Student: What is the starting design, and how does it sit on its target?

The target is a Nudix hydrolase domain-containing protein from Bacillales: MKTFFDNNGHQVDFSSKDEFGDAWHVLVLTCWNGRWVVTRHKVRGLEFPGGKREKGETIEEAAVREVYEETGGKVDKLLYLGQYRVHAVSGPFIKSIYFAELTELVRKDDYLETEGPVLLDKLPDHLKTDSRYSFIMRDEVIPLSIDRLRQILPDCKSYQ

The starting design is a 64-residue minibinder: NKSKPMTEDAKKELEELDKKMGKLKVEILKKKENGEDKTEIQEEYQKLLKRKEEILIEYGQFRI

Predicted structure:
Amino acid sequence: MKTFFDNNGHQVDFSSKDEFGDAWHVLVLTCWNGRWVVTRHKVRGLEFPGGKREKGETIEEAAVREVYEETGGKVDKLLYLGQYRVHAVSGPFIKSIYFAELTELVRKDDYLETEGPVLLDKLPDHLKTDSRYSFIMRDEVIPLSIDRLRQILPDCKSYQ
Amino acid sequence: NKSKPMTEDAKKELEELDKKMGKLKVEILKKKENGEDKTEIQEEYQKLLKRKEEILIEYGQFRI
């Protein structure tokens, strides 16, 4: 388990194990044809897809649904990477982290709060200080998730 | 809640909060390493963090 502060000043715990309990939120490191797929949130900036579980939905179903809603991506493979817990003043919350490989990226008429998918060959070298990216992209969560992904899939090039 | 653009006043307040919180984080870590009492500065940090959360929620930037 690793502990750090996020870009908003909250304490965060990260684990590659399922040890923080039931997650009601998901973050999905999304890939299509060897490129990262992020969303362009109109206010927050560039960020991986994610969101809250709906009633009756598994966390994996939420991951698939959020990727499709926000990017038009159809998930082929979904791989668990771990969890992180954010110690908000209003109460802690838990996000499960997945890697999603897409078979298809369908153009949609409406992406709601975003301007749709953005394809990246590589994440920037200094992501933590890159203001184009949402605060959720700019702490240790993303690098730790990619490190875990490289442990599981050591030969894939898209994981920079 | 839907996201909305921050006012200049809100951006300025966040910048001031971030500066104060950054200084307190350094002091908390020093006291922890030295085994010193950090209760008072932790309480101050939590008050600033609570105010920051309120601003982020108001503008739809506190994504859960």

Tutor: All the structures and outcomes here are computed predictions, and none comes from an experiment. The binder has two helices and a C-terminal tail. Its second helix, from Tyr45 to Leu56, lies against target Asn8, Gly9, His10 and Val89, while the first touches target Phe5 through Lys25. The tail, Gln61 to Ile64, reaches target Val43, Arg44, Glu47 and Phe93, and binder Ser3 also meets that valine.

Student: What happens in the first trial, K2R+S3H+E53I+L56E?

Tutor: It is predicted to bind far worse, and its placement is too uncertain to read new contacts. Binder Lys2 has no stable contact to lose, but Ser3 gives way to a bulkier residue, Glu53 loses the group that hydrogen-bonds to target His10, and Leu56, beside target Asn8, becomes charged. This trial cannot apportion the blame.

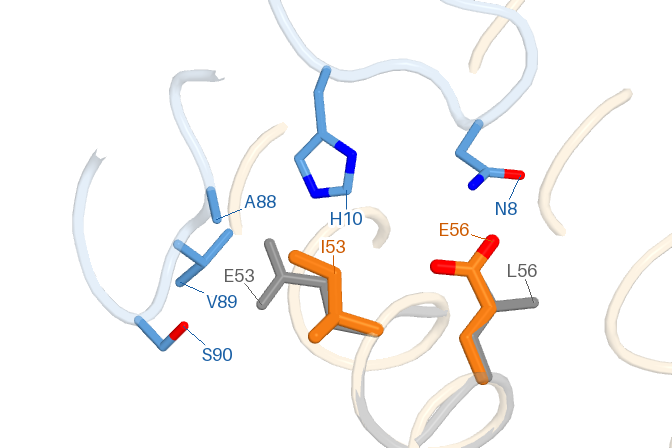
E53I and L56E laid onto the earlier pose near target Asn8, His10 and Val89, with old side chains gray, new ones orange and target residues blue. Throughout, dashed lines are the polar contacts of just the one model drawn; a bond that most other predictions lack is treated as absent in the text.

Student: And L56E+G60S?

Tutor: This pair is expected to reduce affinity, again without a reliable pose. A carboxylate may suit the spot against target Asn8 less than leucine does, or serine may restrict the binder's loop at Gly60, which grazes target Arg44. We keep the starting design.

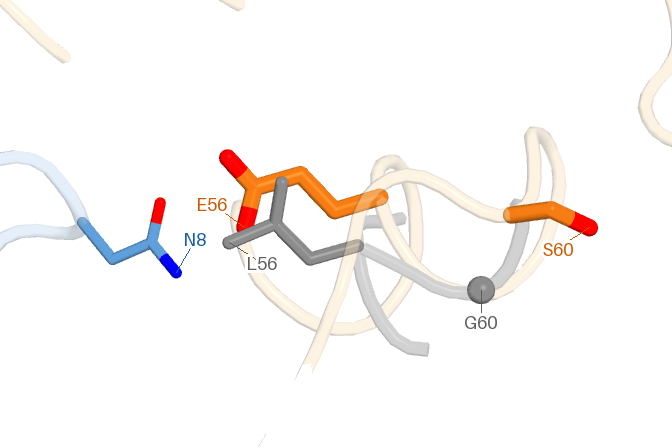
L56E and G60S, with target Asn8.

Student: What about I64H, at the tip of the tail?

Tutor: It ranks better and becomes the working design. Isoleucine rests against target Phe93, whereas histidine lies against target Pro49, Gly50 and Ile136, hydrogen-bonding to Glu47 and the backbone of Phe48 and Gly50. A ring with polar nitrogens can probably satisfy groups that a hydrocarbon cannot. Binder Glu53 also gains a hydrogen bond to target Ser90, while binder Arg63 leaves target Ile136.

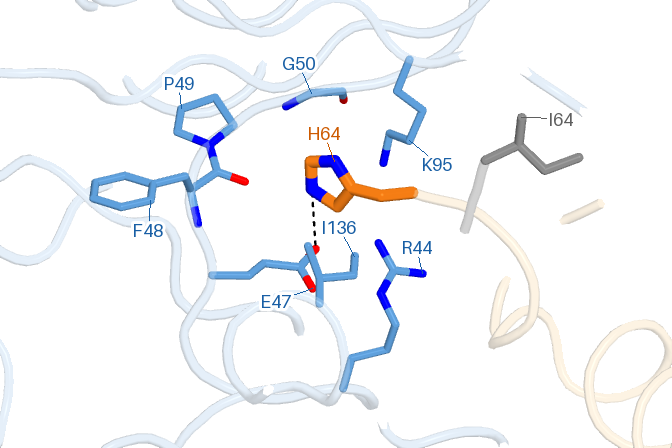
I64H, with the old binder laid onto the new pose, near target Glu47, Phe48, Pro49, Gly50 and Ile136.

Student: How does F62A fare?

Tutor: The predictions rank it far worse and give no dependable pose. Binder Phe62 lies against target His10, Ala88 and Phe93. Alanine's methyl group cannot span that space, so the tail likely loses an anchor.

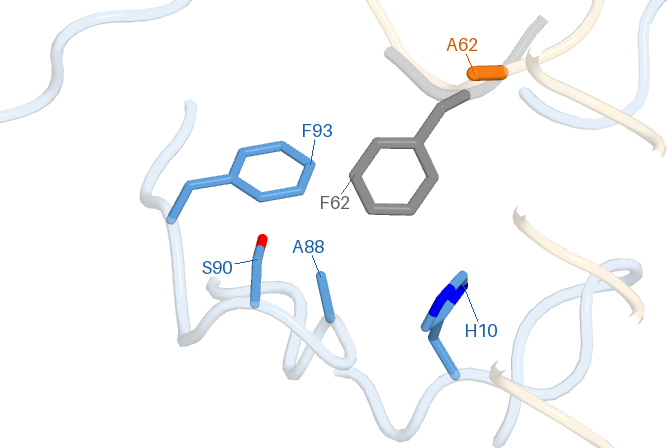
F62A beside target His10, Ala88 and Phe93.

Student: Next door, what does R63F do?

Tutor: It is expected to enhance affinity, so it is carried forward. In the working design, binder Arg63 sits against target His25 and Phe93. Phenylalanine keeps these partners, and its flat, uncharged ring plausibly suits them better. Binder His64 gives up its hydrogen bond to target Glu47 but gains contact with Gly51 and, through its own backbone, a bond to Arg44. Binder Ser3 now bonds to that arginine too.

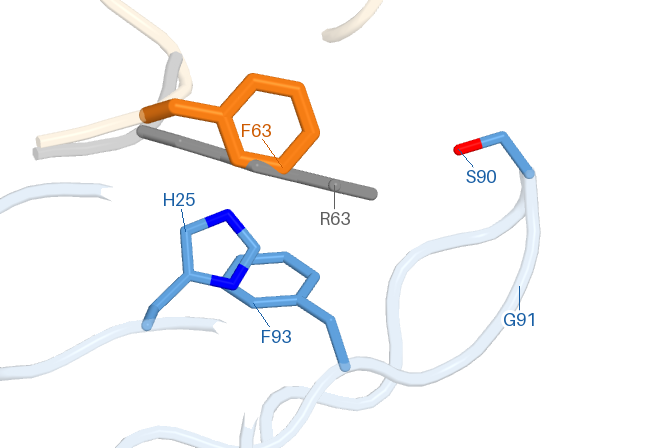
R63F near target His25 and Phe93.

Student: And adding a hydroxyl with F63Y?

Tutor: Predicted binding is about the same. Tyrosine meets target His25 and Phe93 just as phenylalanine does, and a new hydrogen bond from its backbone to target Arg44 brings no clear benefit. The ring seems to be what matters, and Phe63 stays.

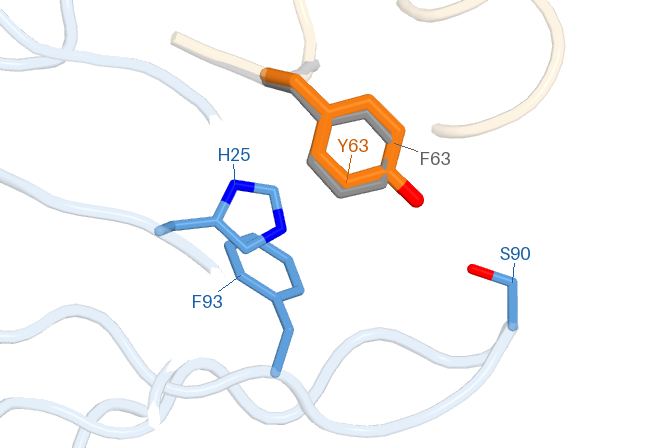
F63Y near target His25 and Phe93.

Student: What about F62V?

Tutor: Valine is expected to hurt. It leaves phenylalanine's site and only brushes target Arg44 and Phe135. The tail rearranges, with binder Phe63 taking up target His10 and Ala88, and binder His64 reaching target Phe93. Meanwhile binder Ser3 and Gly60 lose their hydrogen bonds to target Arg44. Like alanine, valine is probably too short.

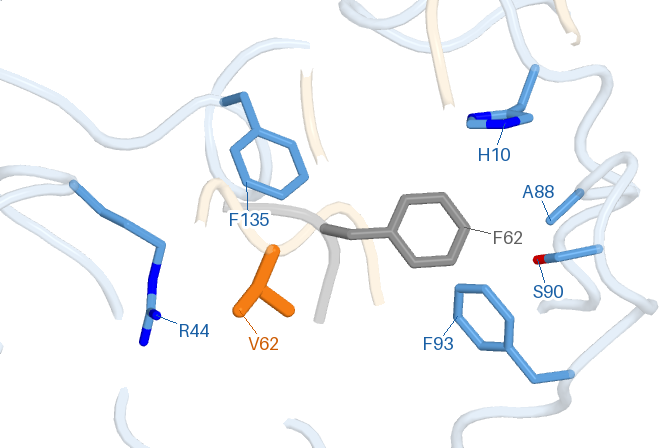
F62V with target His10, Arg44, Ala88, Phe93 and Phe135.

Student: How does S3R+Y45F compare?

Tutor: It ranks worse than the working design. At binder position 3, arginine trades serine's contacts with target Val43 and Arg44 for a salt bridge to Glu113. At 45, removing the hydroxyl removes the hydrogen bond to the backbone of target Gly9. Either loss could be responsible, and the salt bridge does not rescue the pair.

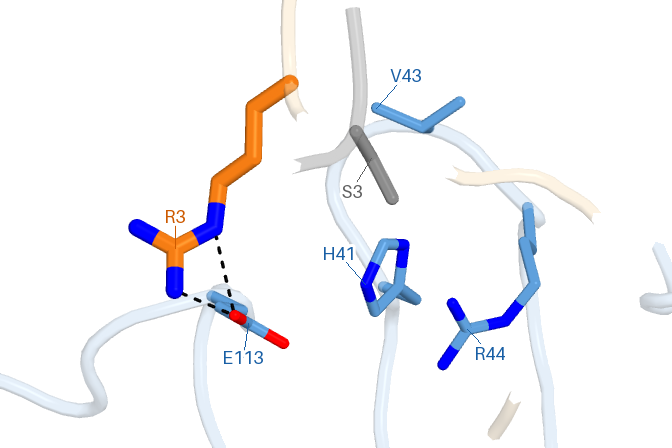
S3R near target Val43, Arg44 and Glu113.

Student: And F63I?

Tutor: Isoleucine is predicted to bind worse, though it still touches target His25 and Phe93. Binder His64 regains target Glu47 but loses Gly51 and its backbone bond to Arg44. Since tyrosine holds level while arginine and isoleucine fall behind phenylalanine, I infer that this spot prefers an aromatic ring to hydrophobicity alone.

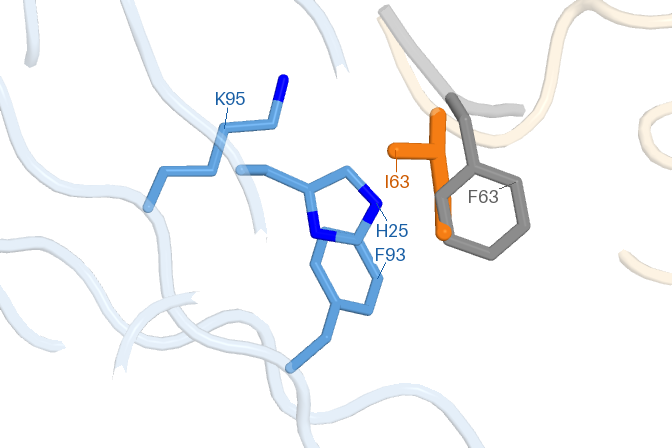
F63I with target His25, Phe93 and Lys95.

Student: What comes of K25T+K52M?

Tutor: A large drop in affinity is predicted. Binder Lys25 only skims target Phe5, and threonine has no lasting contact. Methionine at 52 still lies against target Asn8 but cannot donate lysine's hydrogen bond to its backbone. That loss is a plausible cause, though threonine might also unsettle the first helix.

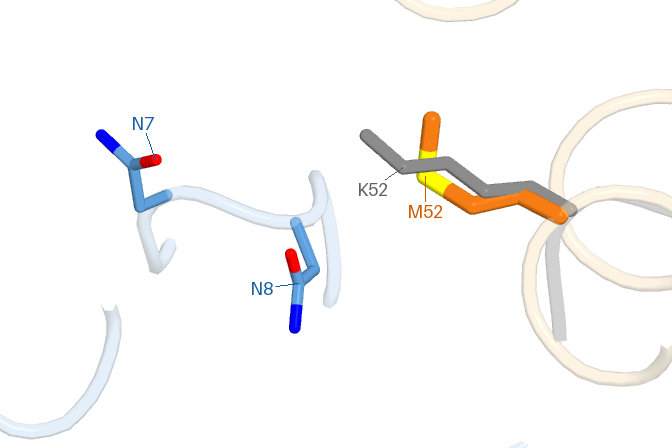
K52M beside target Asn7 and Asn8.

Student: What about K50I alone?

Tutor: It ranks far worse, with no trustworthy placement on the target. Binder Lys50 leans on target Val89, a partner that might seem to suit isoleucine. The contacts don't explain this result; perhaps a branched side chain fits the helix or the available space poorly.

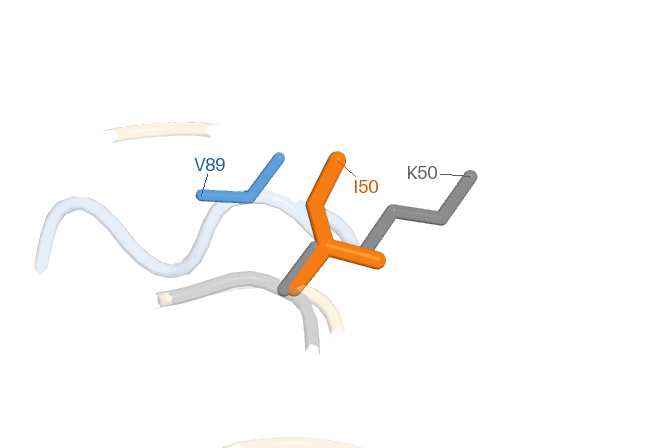
K50I next to target Val89.

Student: And L49S+Q61H?

Tutor: Together they are expected to hurt greatly. Binder Leu49 covers target His10 and Val89; serine drops that packing and hydrogen-bonds to the backbone of target Asn8. Histidine at 61 keeps glutamine's contact with target Val43 and adds a backbone bond to Arg44, but binder Ser3 loses both residues, and binder Tyr45 loses its bond to target Gly9. I suspect the missing leucine, though neither edit is isolated.

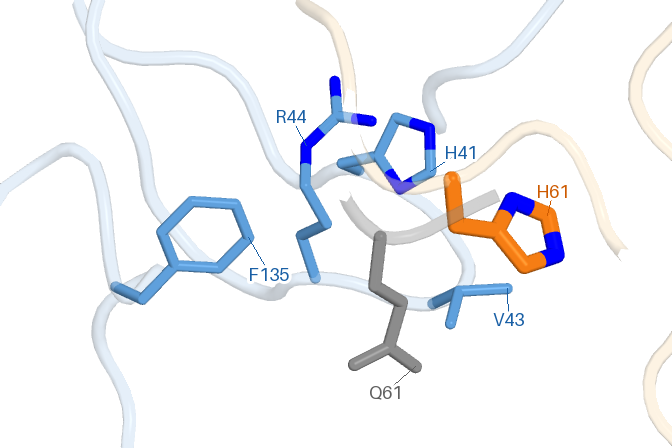
Q61H near target Val43, Arg44 and Phe135.

Student: How does K4R+Q61L do?

Tutor: This pair is predicted to bind better, and both edits enter the working design. Binder residue 4 only grazes target Val43, whether lysine or arginine. Leu61 meets that valine as glutamine does, possibly making a better nonpolar match, but the credit cannot be divided. Hydrogen bonds also shuffle: target Arg44 loses binder Ser3 and Gly60 and gains the backbone of binder Phe63, while Ser3 turns to target Glu113.

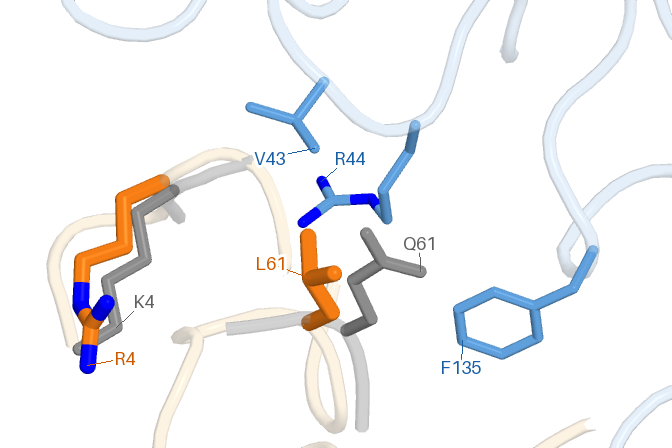
Q61L and K4R near target Val43, Arg44 and Phe135.

Student: What about E15A+K25R+I57M+F62M?

Tutor: The set is expected to help and is carried forward. Binder positions 15 and 57 have no persistent target contact before or after, and Arg25 touches target Phe5 as lysine does. Met62 keeps target His10 but gives up Ala88 and Phe93, so its length may let it stay where valine cannot. Binder His64 gains a hydrogen bond to target Lys95, and binder Ser3 recovers its bond to target Arg44. No single edit can claim the gain.

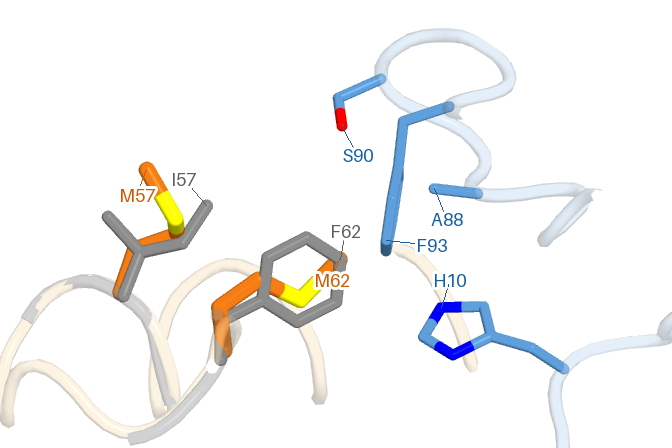
F62M and I57M, with target His10, Ala88 and Phe93.

Student: And E40A?

Tutor: Expected affinity is essentially unchanged. Neither glutamate nor alanine at this spot on the binder's second helix engages the target, which fits the outcome. Glu40 stays.

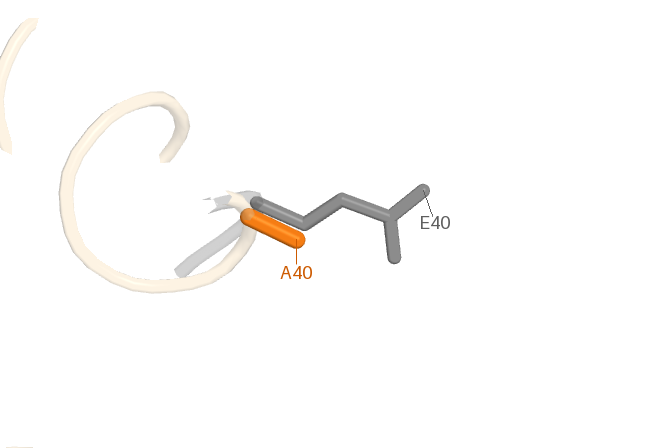
E40A, with no target residue close enough to be drawn.

Student: What does E53I do by itself?

Tutor: It is predicted to bind far worse, and the pose becomes uncertain. Binder Glu53 nestles against target His10, Ala88 and Val89, hydrogen-bonding to His10, Ser90 and the backbone of Val89 and Ser90. Isoleucine can make none of those bonds. This edit may have been enough to cause the first trial's decline, though that does not clear its companions.

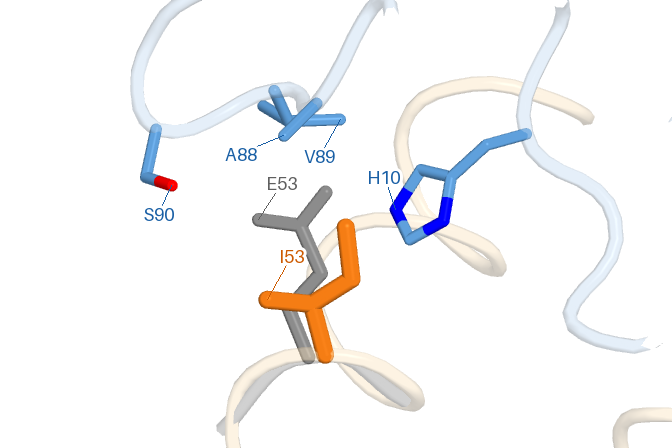
E53I laid onto the earlier pose, near target His10, Ala88, Val89 and Ser90.

Student: Which design is best overall?

Tutor: The working design, which is predicted to bind far better than the start and has a confidently modelled interface. It carries K4R+E15A+K25R+I57M+Q61L+F62M+R63F+I64H.

Its sequence is: NKSRPMTEDAKKELAELDKKMGKLRVEILKKKENGEDKTEIQEEYQKLLKRKEEILMEYGLMFH

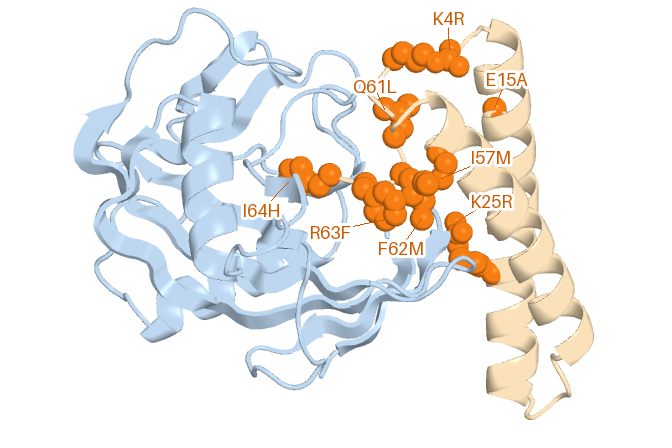
The whole final complex, with the target pale blue, the binder pale orange and side chains that differ from the start as orange spheres.

Student: So what does this target want from a binder?

Tutor: On the second helix, the predictions favor keeping Glu53 to hydrogen-bond with target His10 and the loop at Val89 and Ser90, and Lys50 beside that valine. With evidence only from combined edits, they also favor binder Leu49 and Leu56 for packing, and Tyr45 and Lys52 as donors to the target backbone at Gly9 and Asn8.

In the tail, they favor histidine at 64 for the backbone of target Phe48 and Gly50, an aromatic ring at 63 against target His25 and Phe93, and a large nonpolar residue at 62, phenylalanine or methionine, against target His10. Binder Leu61 and Ser3 appear to suit target Val43 and Arg44, though neither is tested alone. They disfavor short side chains at 62 and isoleucine at 50, 53 or 63: even beside a nonpolar target residue, a more hydrophobic side chain can lower predicted affinity.